Designing a nanobody against a CheY-like receiver domain

The target was a CheY chemotaxis protein, or CheY-like receiver domain, from Atopomonas. Domains of this family typically act as phosphorylation-controlled switches in bacterial signalling.

Target sequence: MSPTMRHFVLIEDNPLDIDLIQRAFARLGQAQALQVVASCSQARQLFAQWQNQEALPALILLDINLHGESGLDLLEELRAQPLTEHIPVVVLSSSQEHCDIKRAYRSGVNAYLQKPMEFAELRSLLAEIASFWGQHNITCH

Starting nanobody (VHH) sequence: QVQLQESGGGLVQAGGSLRLSCAVSGIILSDSDPYWYRQAPGKQRELVAIISTDDSTTYADSAKGRFTISRDNTKNTVYLQMDNLKPEDTAVYYCNALDGDDQYWGQGTQVTVSS

The predicted pose of the binder on its target:
Amino acid sequence: MSPTMRHFVLIEDNPLDIDLIQRAFARLGQAQALQVVASCSQARQLFAQWQNQEALPALILLDINLHGESGLDLLEELRAQPLTEHIPVVVLSSSQEHCDIKRAYRSGVNAYLQKPMEFAELRSLLAEIASFWGQHNITCH
Amino acid sequence: QVQLQESGGGLVQAGGSLRLSCAVSGIILSDSDPYWYRQAPGKQRELVAIISTDDSTTYADSAKGRFTISRDNTKNTVYLQMDNLKPEDTAVYYCNALDGDDQYWGQGTQVTVSS
């Protein structure tokens, strides 16, 4: 709504998950708020662009399973740079392996959530995420 | 009452084809977004294909180029054409329809691909 509308970045390479999450955001009336990044390479290009004074997102939704690479590597990269170290990162993953959860929290994730199989549950979860991180959470900038 | 009923599964040799059907009653298919899921033995259910109300389609990487989702709104039926089947396609296939905020599941049809 406003020109400084807070936006979300989804880092996900599964085209079906991208489609469903986009539909969920559209059902919430927030389709314009979601920027999709479909690979680790694209994510790193985006991170580099932020270093050049582009607007930071209110939240990064991160899948850990990115085409043979761990999304947790991206989390560690974000946390290593002063500009991006405070961006909220929420993992949305089909995995509940303890080692992934431990590594995520050790690396500074803000939340680790399981991707629901049911669309209604996914939409409800994304509504809660968008409300808290997009409207109620106070960011550094 | 909304019901989804899958059919068309069975045993097929690798390289073969099957056409799954999902007959939908109780909702208007042209106003919904049907999906196909599958669940292989010992694995979690995974999305295979989606078709939108505007007929745009999206596929899992494992299905792209081999499977085609379609629908016939006059029969209120959604289809999954599966070509060049591989043993790893062996699974129970479920149809699902998303109508507004409501999601409805079928009971599944078994597909077994022998090598």

The site had two parts. One was a helical stretch of the target carrying P15, L16, D19, L20, Q22, R23 and R27, with N14 in the loop before it. The other ran from loop residues M117 and E118 into a helix bearing F119, A120 and R123. Residues are numbered sequentially along each chain, without an antibody numbering scheme. All structures were computed, and every effect described reflects a model's rating of the interface rather than a measurement.

In the starting model, the nanobody's Y35, L47, I50 and T58 covered the target's P15, L16 and L20, while D33 in CDR1 formed salt bridges to target R23 and R27. CDR3 reached target F119 through L98 and R123 through D101, and framework residues Y37, R45 and W105 met the M117–E118 loop. Each round mutated the best design so far, called the baseline.

Round 1 tried L98->G in CDR3, which was predicted to weaken binding. The leucine had rested against target F119, and with glycine the model could no longer place the nanobody reliably. Removing the side chain probably left that ring uncovered and may have loosened the loop as well.

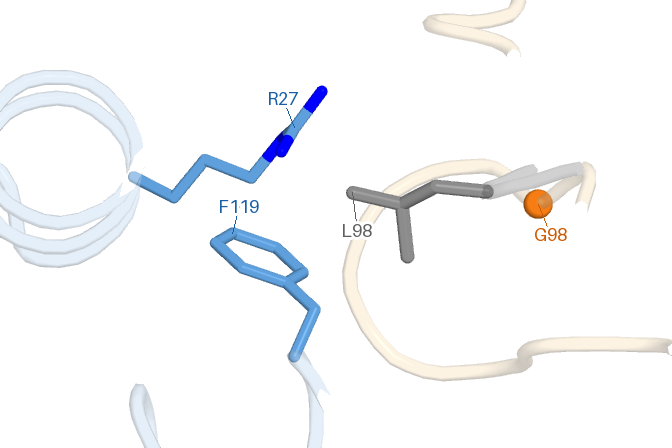
L98->G near target R27 and F119, with the old side chain in gray, the new one in orange and target residues in blue. The close-ups each come from a single predicted structure, whose polar contacts are dashed; the discussion ignores those that don't recur across predictions.

Round 2 made Y35->F + S56->K + L98->D and was predicted to boost binding greatly. In CDR1, Y35 had packed against target L20, whereas phenylalanine also reached R23 and F119, a largely nonpolar setting that plausibly suited a ring with no hydroxyl. D98 kept the leucine's contact with F119 and added a salt bridge to target R123. Position 56 in CDR2 had no lasting contact either way. Nearby, the nanobody's Y37 moved its hydrogen bond from the backbone of M117 to that of F119, and Q44 replaced R45 against M117. No single mutation could be credited, and all three entered the baseline.

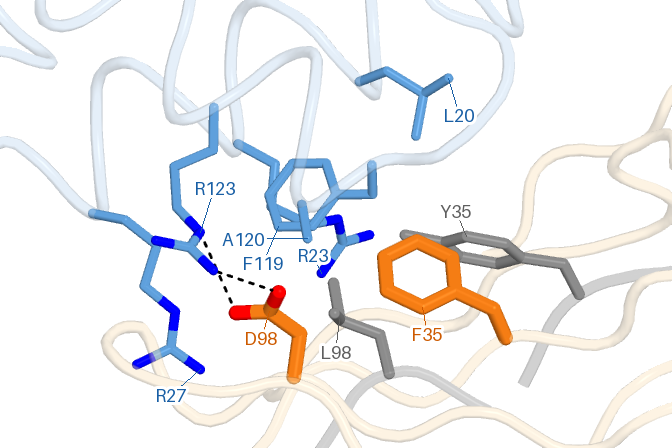
L98->D and Y35->F among target L20, R23, R27, F119, A120 and R123.

In round 3, F35->Y + Y59->T + G100->A scored far below the baseline. No dependable binding mode emerged, so only the old contacts offered clues. The hydroxyl returned to a ring lying among target L20, R23 and F119, and alanine may have restricted the CDR3 backbone where G100 hydrogen-bonded to target R123. Y59 in CDR2 had only grazed target L16.

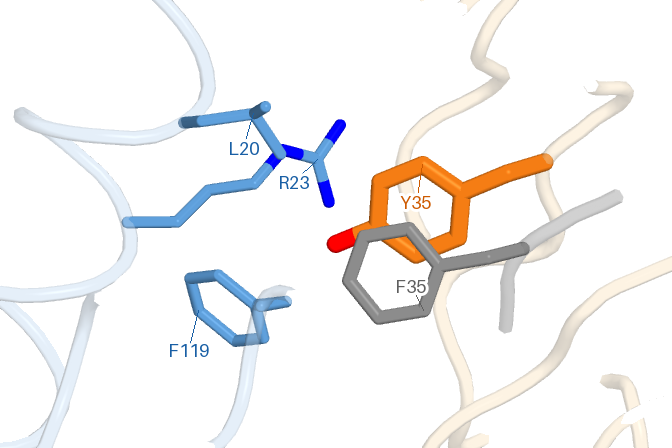
F35->Y with target L20, R23 and F119.

T58->V + D98->N, in round 4, was expected to reduce affinity sharply. T58 in CDR2 had packed against target P15, L16 and D19 and hydrogen-bonded to D19, while D98 had paired with R123. Both replacements roughly preserved shape, but valine lacked the hydroxyl and asparagine the charge. The model settled on no convincing complex, suggesting that at least one of these polar interactions mattered.

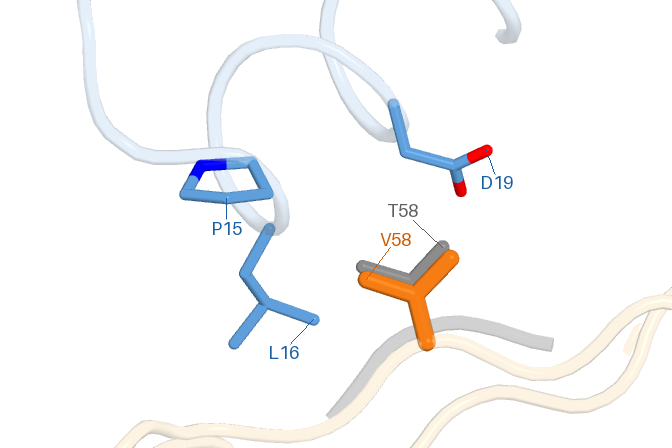
T58->V beside target P15, L16 and D19.

Round 5 combined S32->L + S52->Y + T58->I and was predicted to diminish binding severely. Leucine in CDR1 remained as marginal to target R27 as serine had been. In CDR2, tyrosine turned a glancing contact with R23 into packing against D19 and R23, with a hydrogen bond to D19. However, I58 lost the threonine's bond to D19 and its contact with P15, and the nanobody's I50 came away from D19. The tyrosine may have crowded this patch, or failed to make up for the missing threonine hydroxyl.

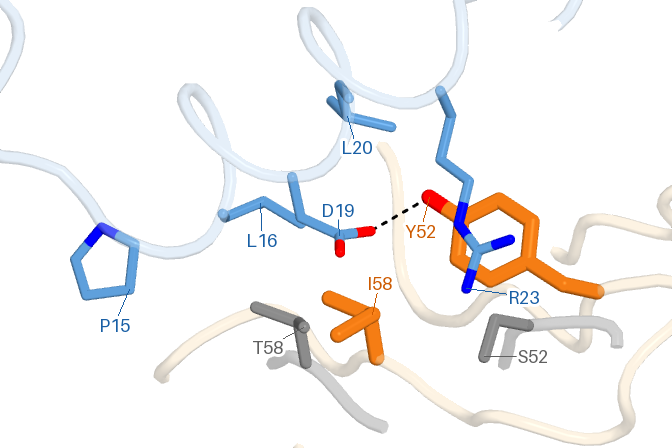
T58->I and S52->Y along target P15, L16, D19, L20 and R23.

With F35->W + S52->D + Y59->K, round 6 scored far below the baseline. The nanobody's position became uncertain. Tryptophan may have been too large for the space between target L20, R23 and F119, and an aspartate at 52, though near R23, could have been repelled by target D19. The lysine replaced a residue that hardly met the target.

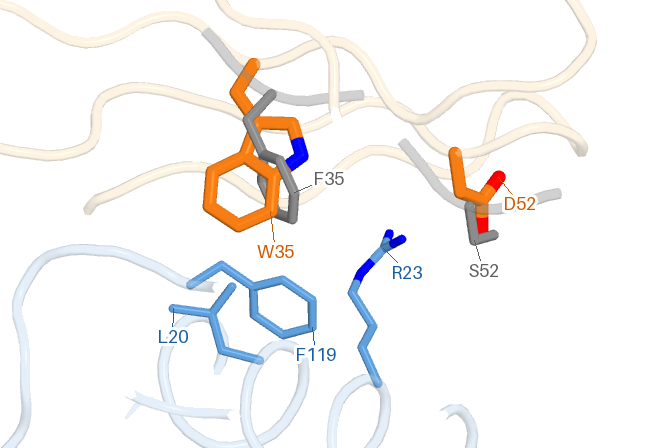
F35->W and S52->D near target L20, R23 and F119.

Round 7 introduced S52->G + D54->E in CDR2, and the pair was expected to enhance affinity. Glycine only skimmed target R23, as serine had, and position 54 made no stable contact before or after. The differences lay elsewhere: the nanobody's D33 now packed against F119, and Q103 hydrogen-bonded to E118. A small adjustment of the loop might have improved the seating, but the mutated residues' own contacts did not explain the gain. Both were carried forward.

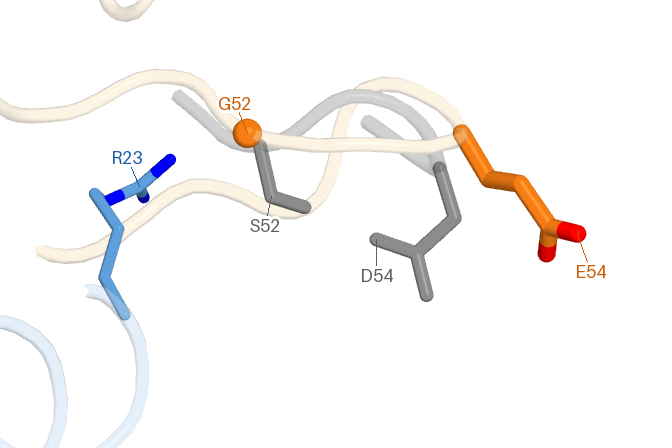
S52->G and D54->E with target R23.

D102->E, alone in round 8, left predicted binding essentially unchanged. Either acid sat in CDR3 at the fringe of target R123, and the extra length brought no salt bridge. The nanobody's Q44 lost contact with M117 at no evident cost. The baseline kept its aspartate.

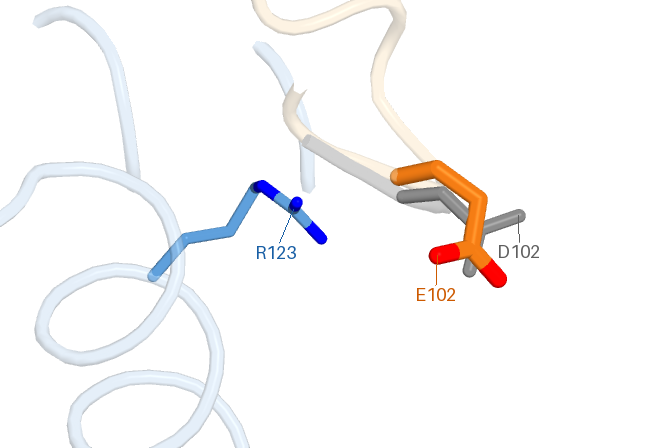
D102->E near target R123.

Round 9 tested D31->E + S32->P + Y59->L, which was predicted to weaken binding. D31 in CDR1 had made a backbone hydrogen bond to target R27, which glutamate lost, perhaps because the neighbouring proline reshaped the loop. Positions 32 and 59 stayed peripheral. The nanobody's I50 gained R23 and D98 gained a backbone bond to R27, but packing of D33 on F119, Q44 on M117 and T58 on P15 disappeared, leaving no clear single cause.

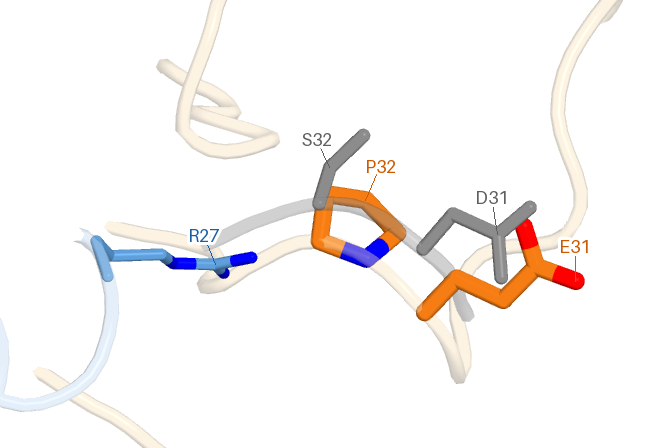
D31->E and S32->P beside target R27.

For round 10, D102->E + Q103->E in CDR3 was expected to reduce affinity. Q103 had hydrogen-bonded to target E118 and packed against A120. Glutamate kept the packing but put a negative charge beside E118 in place of the bond. Since D102->E alone had been neutral on this baseline, repulsion at 103 was the likely cause.

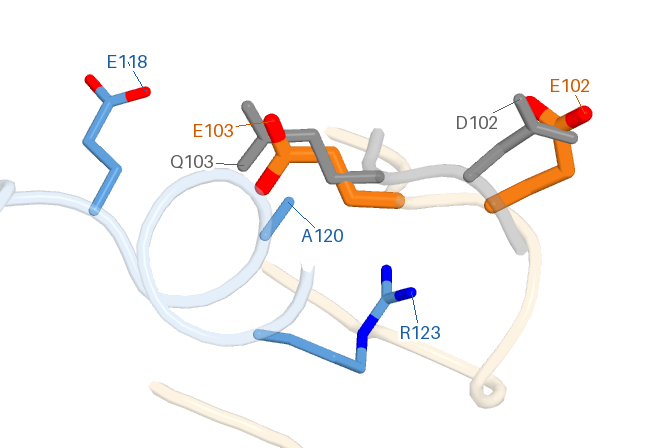
Q103->E and D102->E with target E118, A120 and R123.

Round 11 paired D101->N + Q103->E and scored below the baseline. D101 had by now drifted to the edge of target R123, and asparagine stayed there. E103 again faced the like charge of E118, and the nanobody's D33 lost its packing on F119. The repeated pattern supported the reading that an acid was poorly suited to position 103.

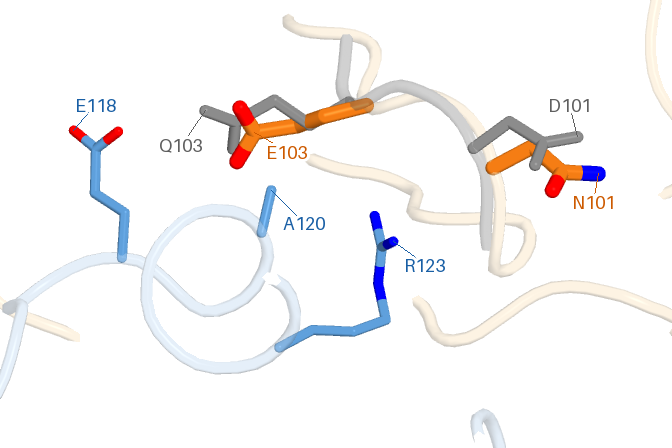
Q103->E and D101->N with target E118, A120 and R123.

In round 12, I50->V in CDR2 was predicted to strengthen binding. Isoleucine had packed against target L16, D19 and L20, whereas the smaller valine lay against R23. The nanobody's D33 stopped packing on R23 and F119 but kept its salt bridges, and T58 left P15. This mutation came alone, so the gain belonged to it, although the lost contacts made the reason unclear. One less carbon may have let the surfaces settle with less strain. Valine joined the baseline.

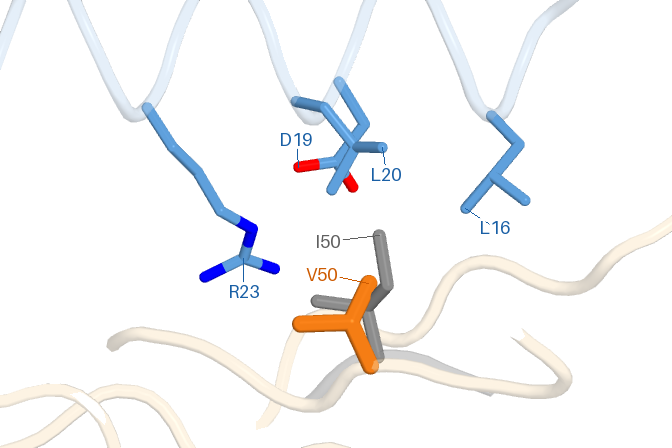
I50->V facing target L16, D19, L20 and R23.

Round 13, D31->Y + I51->W, was predicted to diminish binding. Y31 preserved the backbone hydrogen bond to target R27, and W51 in CDR2 gained a backbone bond to R23, which isoleucine had only brushed. These contacts did not account for the decline. The rings added no packing against the target, and a bulky residue at 51, which usually points into the nanobody's core, may have disturbed the loop.

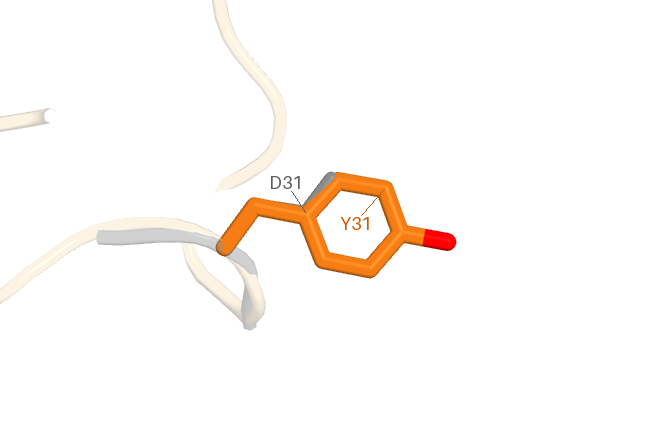
D31->Y, with no target residue close enough to be drawn.

D31->I + D99->H scored about level with the baseline in round 14. Both aspartates, in CDR1 and CDR3, had held target R27 through backbone hydrogen bonds, and both bonds vanished. Meanwhile the nanobody's D98 picked up a backbone bond and a salt bridge to R27, and F35 regained L20. The arginine apparently could change partners at little cost. Neither mutation was kept.

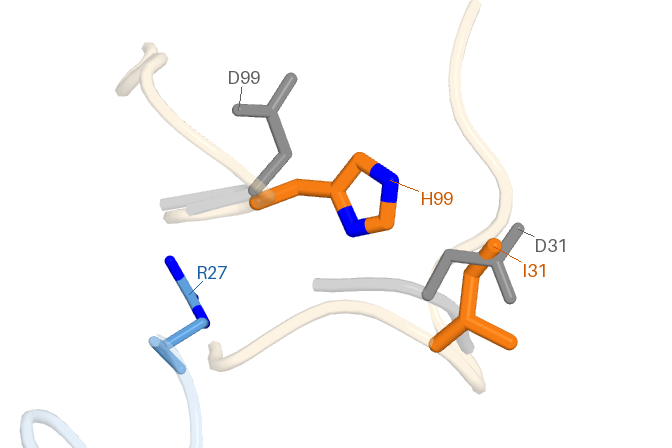
D99->H and D31->I around target R27.

Round 15 made F35->Y + V50->I + G100->R, which was expected to reduce affinity substantially. F35 had packed against target F119, while tyrosine also reached E118, hydrogen-bonding to it and to the backbone of A120. I50 spread from R23 onto L20 and F119. R100 kept the backbone bond to R123 but brought positive charge up against target R27. New salt bridges formed from the nanobody's R45 to E121 and D98 to R27, yet Y37 and D98 lost their hold on F119, and D99 its bond to R27. Repulsion and a shifted fit probably outweighed the additions.

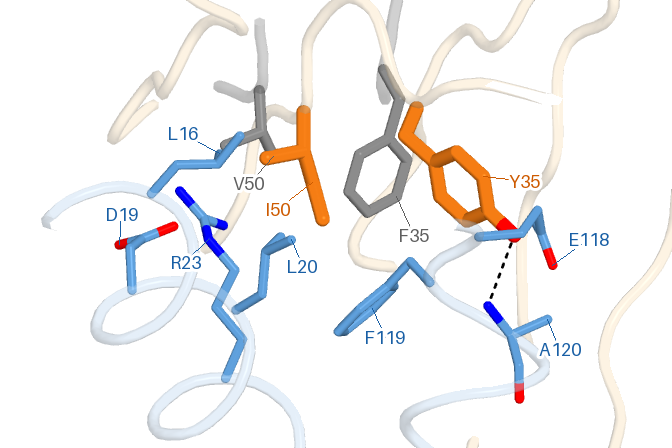
V50->I and F35->Y among target L16, D19, L20, R23, E118, F119 and A120.

In round 16, I51->L + Y59->F + G100->P was predicted to weaken binding. The two conservative CDR2 mutations stayed barely in reach of target R23 and L16, respectively. Proline lost the glycine's backbone bond to R123 and only skirted R27, and that arginine traded its bond with the nanobody's D31 for interactions with D98. A stiffened CDR3 was a plausible cause, though it was not isolated.

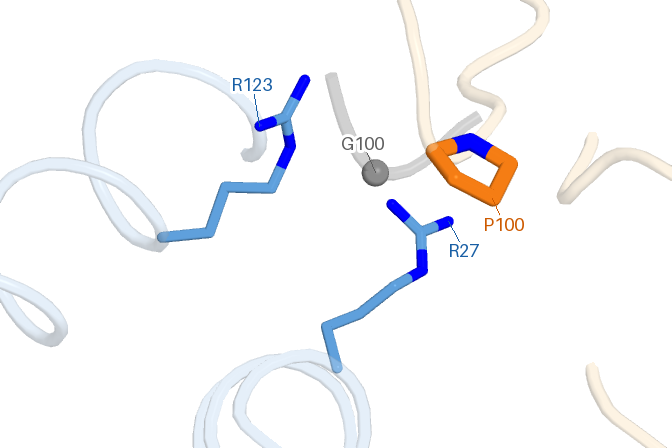
G100->P with target R27 and R123.

The best design overall was the one from round 12, carrying Y35->F + I50->V + S52->G + D54->E + S56->K + L98->D. It scored far above the starting nanobody, and its interface was modelled with confidence.

Final sequence: QVQLQESGGGLVQAGGSLRLSCAVSGIILSDSDPFWYRQAPGKQRELVAVIGTEDKTTYADSAKGRFTISRDNTKNTVYLQMDNLKPEDTAVYYCNADDGDDQYWGQGTQVTVSS

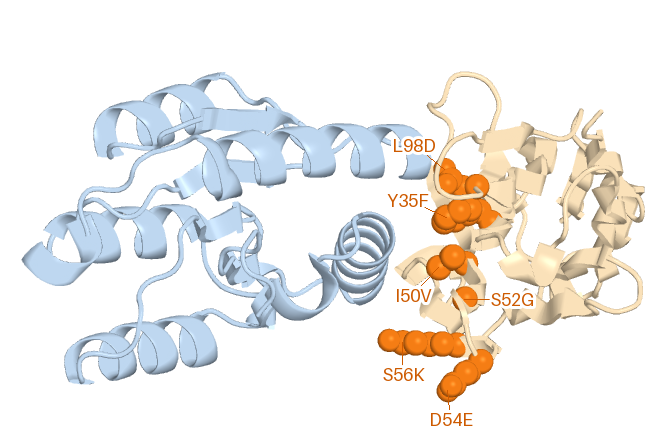
The final complex, with the target in pale blue, the nanobody in pale orange and side chains that differ from the start as orange spheres.

For this target, the predictions favored modest hydrophobic packing bordered by acids that met its arginines. On the nanobody, that meant F35 and Y37 at target F119, L47 over L16 and L20, and a compact valine at 50 against R23. D33 paired with target R23 and R27, D98 bridged to R123 while covering F119, and T58 offered a hydroxyl to D19. Framework residues Q44, R45 and W105 held the M117–E118 loop, with neutral Q103 against A120. Glycine was preferred at 52 and 100, although those preferences, like the ones at 35 and 58, rested on combined mutations.

The predictions argued against removing the side chain at 98 or placing an acid at 103 beside target E118. More tentatively, they disfavored rings larger than phenylalanine at 35, purely nonpolar residues at 58, bulk at 51 or 52, and a positive charge at 100 near target R27. Additional contacts alone were no guide to better predicted binding, whereas fit and matching charge appeared to count for more.